# Side-chain changes in a minibinder against a MarR family regulator

The target was a MarR family transcriptional regulator from Alphaproteobacteria.

Target sequence: MTQPTDKQLATLGAAFNTFTRRYKLADALGPEKPLNELDKQALFYVAEHPECGPSDIARFLAVPHTTISSATDRLAKRGLLKRTRPEEDRRAVALDLSDEGRRRVEGFLAAYRELHLRMLQPLSTAERDAFVGMITKIVYDEG

Starting binder sequence: MSKAEEISKALFEEFLNFYAEKKEKFSGLTPEKVEKAAKAALEDYDEDDFDPDDYYEQYSEILGGLKNDKDYEEAKIELKERFDKIIEKIKS

The two are predicted to dock like this:
């Protein structure tokens, strides 16, 4: 079994560093007020998991529950999250995006879409299909 | 003016100076875009939840426009040092 070359590994690392800088710049130039990284990740989790609880977010992000309590409090204070109490357990908290929270998430996604368009622009149609296929294989490979 | 508000304004002005000194090392940015992005960080001031490191992180995102990794890493270190000095001076 042949291993990747040192040059391939270095090229991959440099490319990811460059993409990281480009994502940071896209966040900075977006139209939305800034969020720190924890709050942004919590907001995206709620977008993907309506009616989740704070414990779900803490587990997913591998951070203490008190850290998520602070993050969700900040997001609610900004009007980006809403809280409800399920009838089955009135002490539980279910989290959903507000209308403004949805608009904020869409703003981030629009900025990232623009970045992804620029990333793929130098590739031919066949190269884009191959690239997306390879990234999908890498991301969803369990082992 | 509170010390938190004084710090946030000083960091904003220092970041604009920092960018101007290094402008030739950036790509894809104009002074207008940089000022708009930096002003957004300034306008997110919250006395009850003030953390100067959040400002550093927000401004450092603009450094993502630097052309190469070496300039990016050096700029992050330098910016942090400048911010720390300002914060220390105002709090003293």
């Amino acid at each position: 079994m042949t291993q990747p070359t040192d040059k391939q590994l270095a090229t991959l690392g440099a490319a990811f560093n460059t993409f990281t800088r480009r994502y940071k710049l896209a966040d900075a130039l977006g139209p939305e007020k800034p969020l720190n990284e924890l709050d942004k990740q919590a907001l995206f989790y709620v977008a993907e998991h309506p009616e989740c609880g704070p414990s779900d977010i803490a587990r997913f992000l591998a951070v203490p529950h008190t850290t998520i309590s602070s993050a969700t409090d900040r997001l609610a204070k900004r009007g980006l999250l809403k809280r409800t109490r399920p009838e089955e357990d009135r002490r539980a908290v279910a989290l959903d995006l507000s209308d403004e929270g949805r608009r904020r998430v869409e703003g981030f996604l629009a900025a990232y879409r623009e970045l992804h368009l620029r990333m793929l622009q130098p590739l031919s149609t066949a190269e884009r299909d191959a690239f997306v296929g390879m990234i999908t294989k890498i991301v969803y490979d369990e082992g | 003016m509170s010390k938190a508000e004084e710090i946030s304004k000083a960091l904003f002005e220092e970041f604009l100076n920092f960018y101007a000194e290094k402008k030739e090392k950036f790509s894809g940015l104009t002074p207008e875009k940089v000022e708009k992005a930096a002003k957004a960080a300034l306008e997110d001031y919250d006395e009850d939840d003030f953390d100067p490191d959040d400002y550093y992180e927000q401004y450092s995102e603009i450094l993502g426009g630097l052309k190469n990794d070496k300039d990016y890493e050096e700029a992050k270190i330098e910016l942090k040092e400048r911010f720390d000095k300002i914060i220390e001076k105002i709090k003293s």

All structures and effects on binding described here were predicted by computer, and none was measured.

## The binder's loops and the surface around target Pro34

The first mutant carried L29G, and its computed binding went down relative to the starting design. Binder Leu29, in a loop, had rested against Leu25 and Leu29 on a target helix. With glycine there, the binder could not be placed reliably on the target. Glycine has no side chain, so the change probably left this nonpolar patch uncovered. The starting design remained the incumbent, the best design so far.

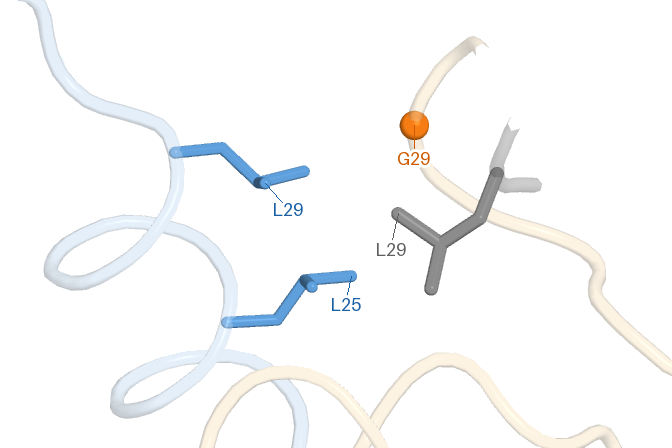
L29G beside target Leu25 and Leu29, with the old side chain in gray, the new residue in orange and the target's residues in blue. The close-ups each come from a single predicted structure, whose polar contacts are dashed; the text goes by what most predictions agree on, which may be fewer bonds.

Q58R, in binder helix 3, left predicted binding about the same. Gln58 had packed against target Pro34, whereas arginine only grazed it. A proline ring offers a surface to lean on but no partner for a positive charge, which may be why arginine added nothing. Gln58 stayed.

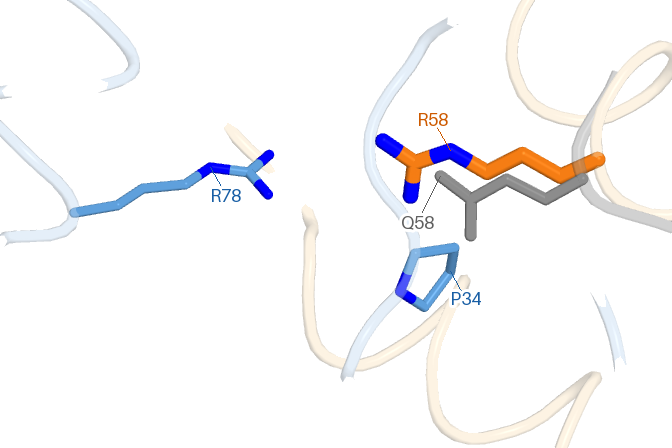
Q58R with target Pro34 and Arg78.

The N68M mutant was predicted to bind more weakly and was set aside. Binder Asn68, in the loop before helix 4, had only brushed target Arg21, and the mutant had no dependable bound arrangement. So faint a contact did not explain the loss. Asparagine often supports turns, and methionine may have suited the loop's shape less well.

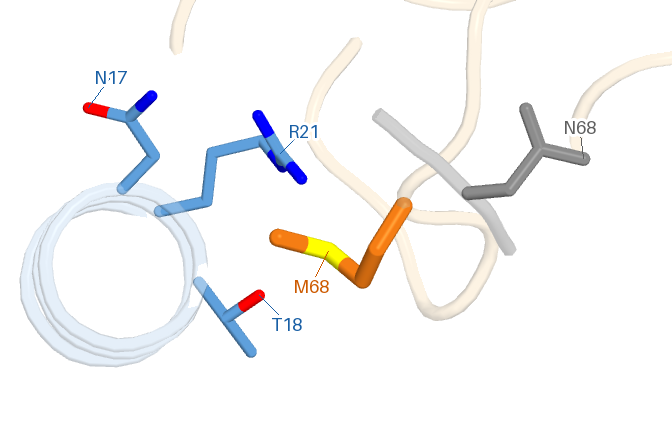
N68M near target Asn17, Thr18 and Arg21.

With L66Q, in the same loop, computed binding went down sharply. The backbone of binder Leu66 had formed a hydrogen bond to target Arg21, while the mutant's position on the target was uncertain. Glutamine has the same backbone atoms, so the damage was probably indirect: the nonpolar leucine may have helped hold the loop in place. The incumbent kept it.

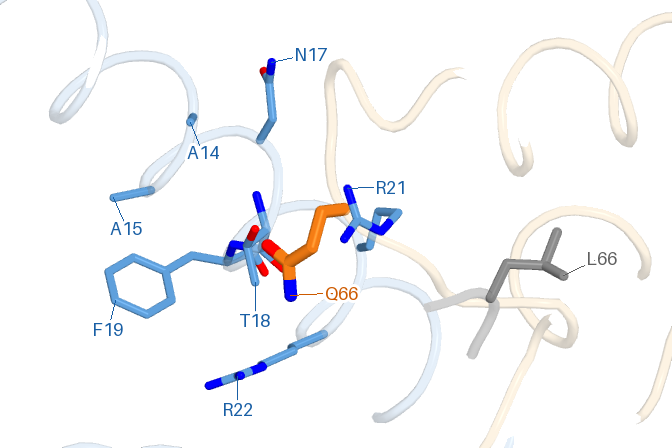
L66Q, laid onto the earlier design's pose, with target residues including Asn17, Thr18, Arg21 and Arg22.

The double change D44E/K67D made no clear difference to predicted binding. In binder helix 2, Glu44 preserved the salt bridge that aspartate had made with target Arg78 and added packing against target Lys33 and Pro34. Binder loop residue 67 skimmed target Arg21 as either lysine or aspartate, and binder Asp69 lost its hydrogen bond to target Asn17. Gains and losses may have cancelled, and neither change was kept.

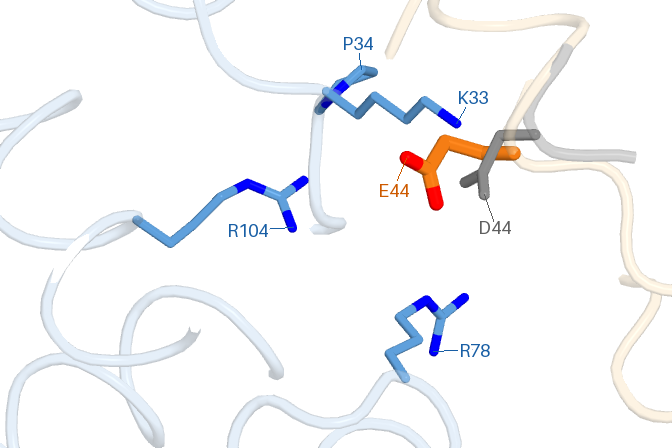
D44E with target Lys33, Pro34, Arg78 and Arg104.

## Binder helices 2 and 3, opposite target Lys24 and Ala28

E61N was predicted to make the binder bind far more tightly. In helix 3, Glu61 had lain against target Lys24, but with its negative charge close to that of target Asp27. Asparagine kept the Lys24 contact without the charge, which plausibly relieved a repulsion. Binder Glu57 also gained packing against target Asn36 and a hydrogen bond to the backbone of target Glu37, so the benefit may have spread along the helix. This mutant became the incumbent.

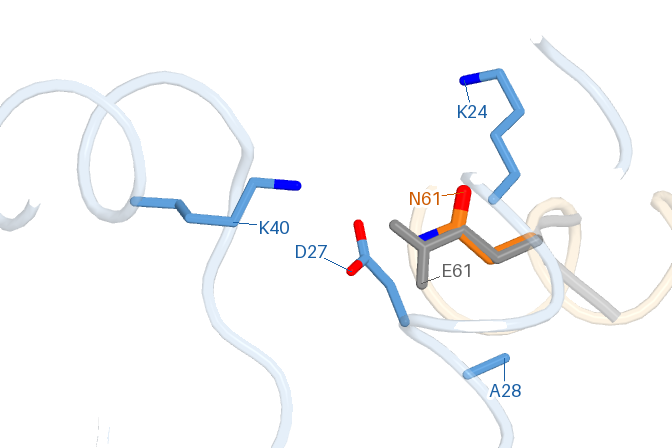
E61N with target Lys24, Asp27, Ala28 and Lys40.

Adding G64W to the new incumbent sent computed binding steeply down. Gly64, in binder helix 3, had sat just within reach of target Arg21 and Leu25, and tryptophan left no trustworthy model of the complex. A glycine with little contact can still matter by leaving room, and the large ring probably did not fit. The change was dropped.

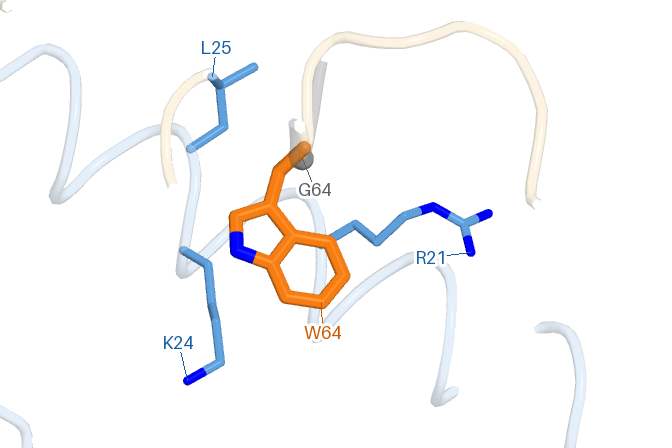
G64W beside target Arg21, Lys24 and Leu25.

For A40R, in binder helix 2, predicted binding held level. Ala40 had made no consistent contact with the target, whereas arginine formed hydrogen bonds to the backbone of target Ala28, Gly30 and Glu32. Binder Tyr72 also came to rest against target Lys24. Arginine suits exposed backbone carbonyls, but the cost of immobilizing it and stripping away its water may have offset those bonds. The incumbent stood.

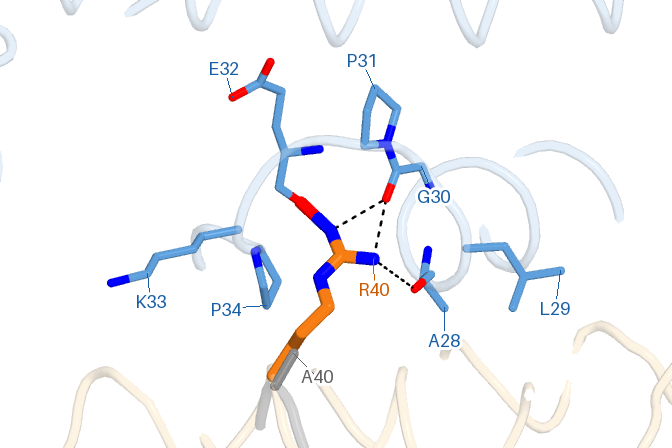
A40R along the target stretch from Ala28 to Pro34.

A37L gave a mutant expected to bind far more weakly. Ala37, a turn earlier in binder helix 2, had lightly touched target Ala28 and Leu29, and with leucine the binder found no well-defined position. Although those target residues were nonpolar, the gap beside them was probably too narrow for a larger side chain. Alanine was retained.

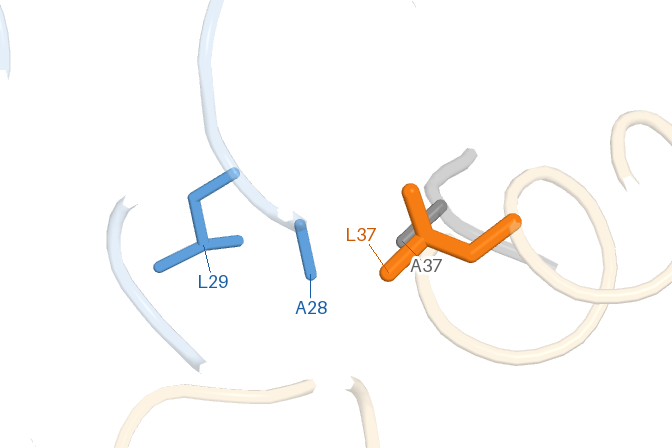
A37L facing target Ala28 and Leu29.

Computed binding was essentially unchanged by Q58Y/N61D, both in binder helix 3. Tyr58 covered target Pro34, as glutamine had, and extended to target Leu35. Asp61 kept the packing against target Lys24 and added a salt bridge to it, but brought a negative charge back near target Asp27. Binder Glu57 also came close to the like-charged target Glu37. An acid at position 61 was thus tolerated here, perhaps because the salt bridge or the tyrosine compensated for repulsion. Neither change was carried forward.

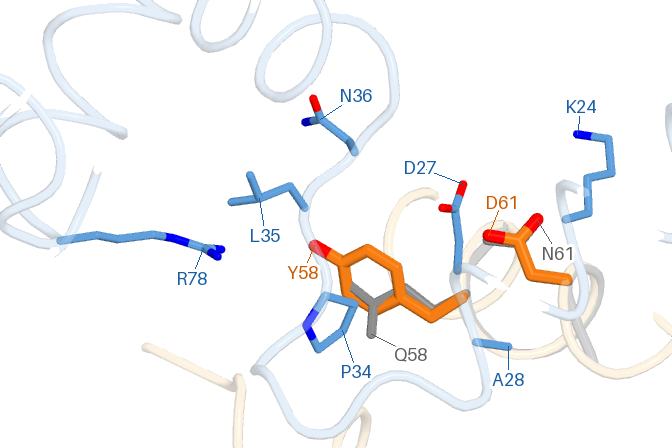
Q58Y/N61D with target residues including Lys24, Asp27, Pro34 and Leu35.

## The target's charged residues, leucine patch and loop

Combining D46G/Y72D drove computed binding far down. Binder Asp46, in a loop, had made a salt bridge with target Lys77, and Tyr72, in helix 4, had leaned on target Arg21. The mutant could not be positioned with any certainty. Losing the charge pair, the aromatic surface or both could have been responsible, since neither change was tried alone. Both were discarded.

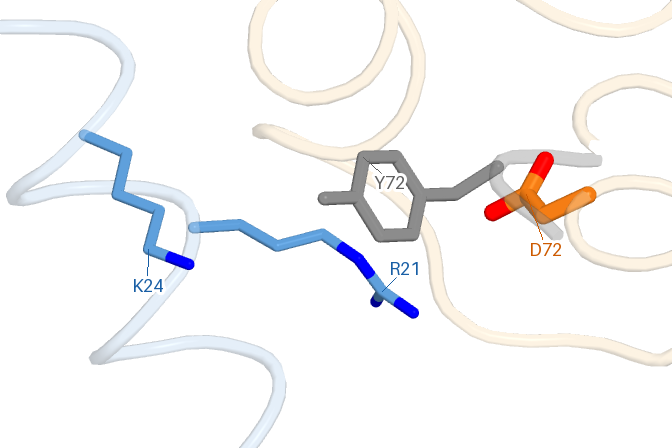
Y72D near target Arg21 and Lys24.

The I62E mutant was predicted to bind much more weakly. Ile62, in binder helix 3, had made only glancing contact with target Leu25 and Ala28, and glutamate yielded no reliable complex. A charge is costly in nonpolar surroundings, and isoleucine may also have supported the binder's own fold. It stayed in the incumbent.

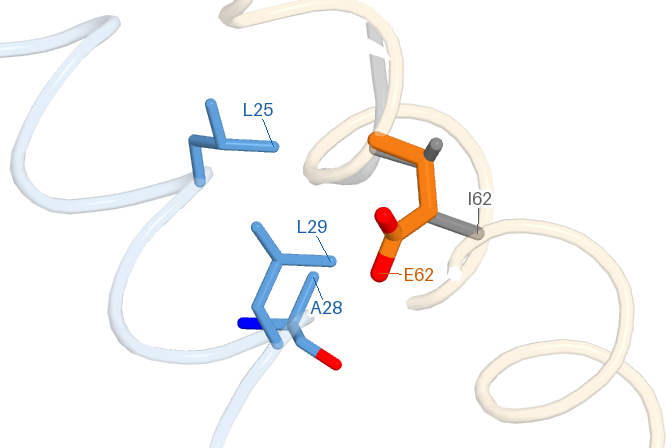
I62E, overlaid on the earlier design's pose, with target Leu25, Ala28 and Leu29.

With A40R/D54F, computed binding went up. Where Ala40 had lacked a steady contact, Arg40 again hydrogen-bonded to the backbone of target Ala28, Gly30 and Glu32. In binder helix 3, Asp54 had just reached target Asn36, and Phe54 lightly met both Asn36 and Pro34. Binder Asp44 meanwhile lost packing against target Lys33. Because A40R alone had been neutral on the same incumbent, the gain appeared to need D54F, either by itself or together with the arginine. The ring's light contacts did not fully explain why. Both changes joined E61N in the incumbent.

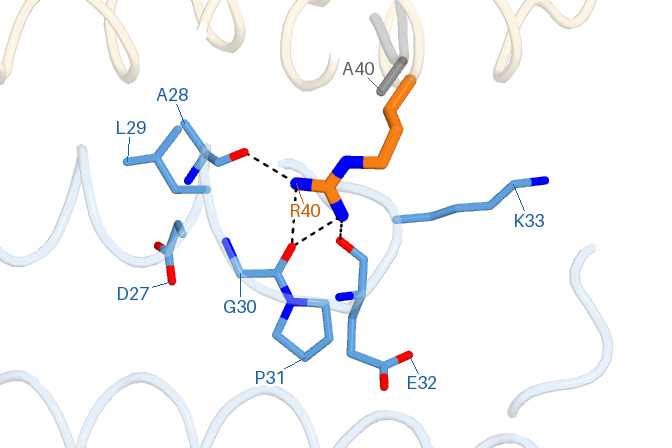
A40R with the target stretch from Asp27 to Lys33.

L29K/D69K brought a large fall in predicted binding. Binder Leu29 had covered target Leu25 and Leu29, and Asp69, in helix 4, had formed a salt bridge with target Arg21. No convincing bound position emerged for the mutant. Lysine looked ill suited to both sites, facing nonpolar residues at one and another positive charge at the other, but the two effects could not be separated. The pair was rejected.

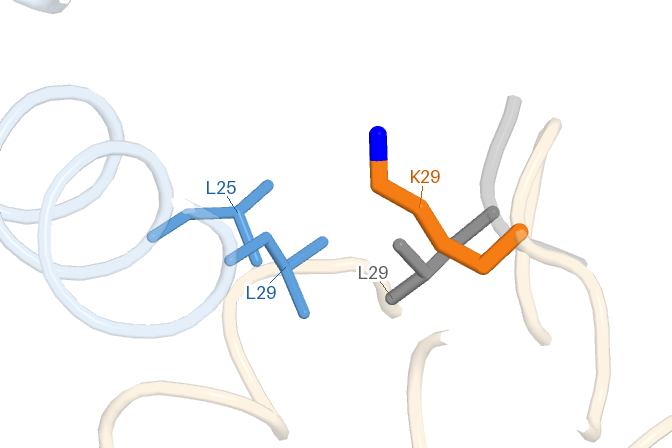
L29K beside target Leu25 and Leu29.

## Binder helices 2 and 3, from target Leu25 to Glu37

The mutant carrying E57Y was predicted to bind more weakly. Glu57, in binder helix 3, had packed against target Asn36 and hydrogen-bonded to the backbone of target Glu37. Tyrosine made both kinds of contact and added packing and a backbone hydrogen bond with target Leu35. Elsewhere, the backbones of binder Leu66 and Lys67 gained hydrogen bonds to target Arg21, and binder Asp69 settled against target Asn17. These richer contacts did not account for the decline, and Glu57 was kept.

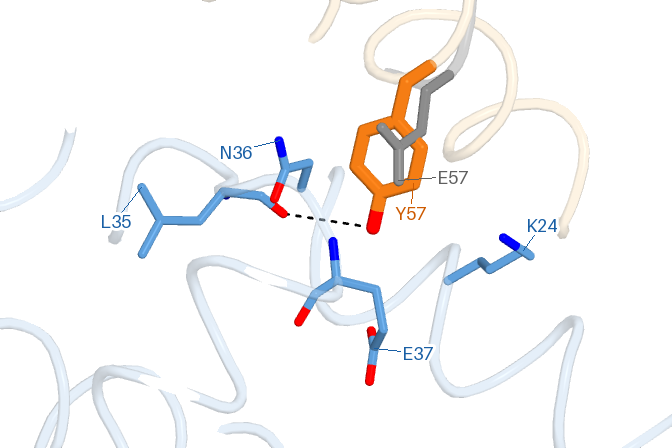
E57Y with target Lys24, Leu35, Asn36 and Glu37.

After G65Q, computed binding went down by a wide margin. Gly65, at the end of binder helix 3, had scarcely met target Leu25, whereas glutamine packed against it. Binder Phe54 gained packing with target Pro34, but binder Glu57 lost its packing with target Asn36. The added side chain may have nudged the helix or disturbed a backbone turn that favored glycine. The incumbent was unchanged.

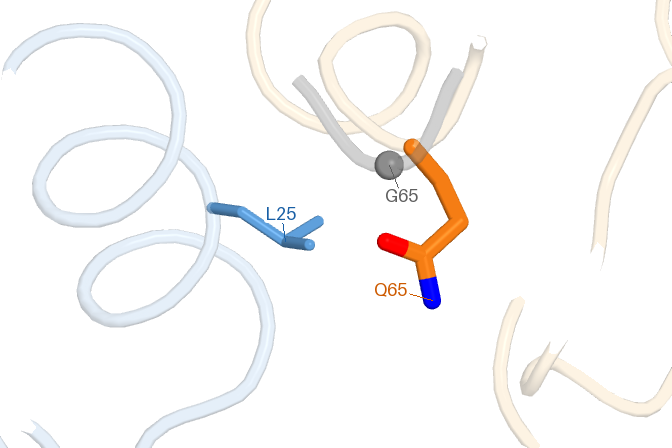
G65Q next to target Leu25.

D44S, in binder helix 2, produced a mutant predicted to bind more tightly. Asp44 had formed a salt bridge with target Arg78, while serine only brushed target Lys33, Pro34 and Arg78. Binder Arg40 gave up its hydrogen bonds to the backbone of target Ala28 and Glu32 and packed against target Pro31, and binder Phe54 closed onto target Pro34. Salt bridges exposed to water often contribute little, and the smaller residue may have let the binder fit the target loop better. Ser44 entered the incumbent.

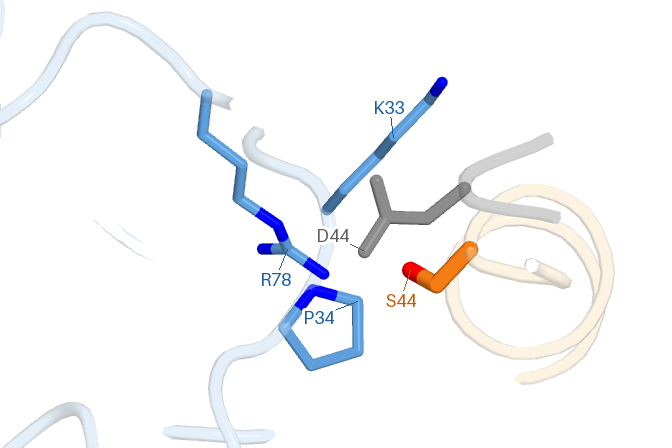
D44S with target Lys33, Pro34 and Arg78.

A41V had no appreciable effect on computed binding. At this position in binder helix 2, alanine and valine alike made only marginal contact with target Pro34, so the extra bulk apparently found little to cover. Binder Asp69 gained a hydrogen bond to target Thr18 without evident benefit, and Ala41 stayed.

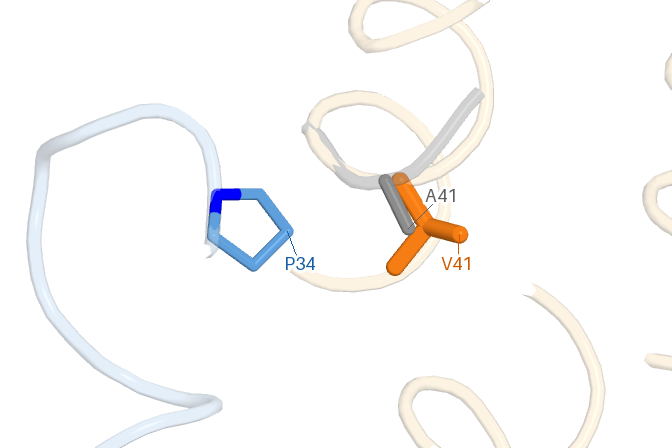
A41V beside target Pro34.

## The interface as a whole

The best design overall carried A40R/D44S/D54F/E61N. It was predicted to bind far more tightly than the starting design, and its interface was modelled with confidence.

Final binder sequence: MSKAEEISKALFEEFLNFYAEKKEKFSGLTPEKVEKAAKRALESYDEDDFDPDFYYEQYSNILGGLKNDKDYEEAKIELKERFDKIIEKIKS

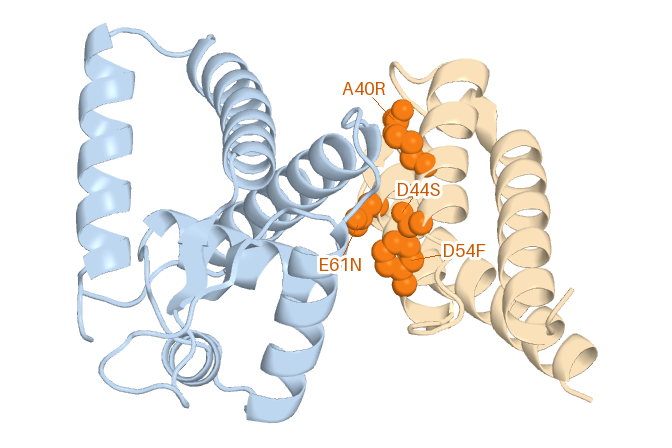
The whole final complex, with the target in pale blue, the binder in pale orange and the side chains that differ from the start as orange spheres.

Along the target's helical surface, the predictions favored a nonpolar residue, binder Leu29, against target Leu25 and Leu29. They also favored a neutral polar residue, binder Asn61, that could meet target Lys24 without repelling Asp27. Basic target residues had acidic partners in the final model: binder Asp46 paired with target Lys77, Asp49 with Arg74, and Asp69 with Arg21, on which binder Tyr72 also rested. None of these partners was changed alone, so their separate worth remained uncertain.

Along the target loop, the favored combination was binder Arg40 bonding to the backbone of target Gly30 and lying against Pro31 and Glu32, an aromatic Phe54 against target Pro34 and Asn36, and a small, uncharged Ser44. Binder Gln58 covered target Pro34, and Glu57 bonded to the backbone of target Glu37, where it fared better than tyrosine despite the neighboring like charge.

The predictions argued against adding bulk at binder Ala37, Gly64 or Gly65, putting polar or charged groups in place of Ile62 or Leu66, removing the Leu29 side chain, and exchanging Asn68 for methionine. Overall, they favored keeping the small and nonpolar residues near the target's leucines and avoiding an uncompensated negative charge beside target Asp27, more than simply adding contacts.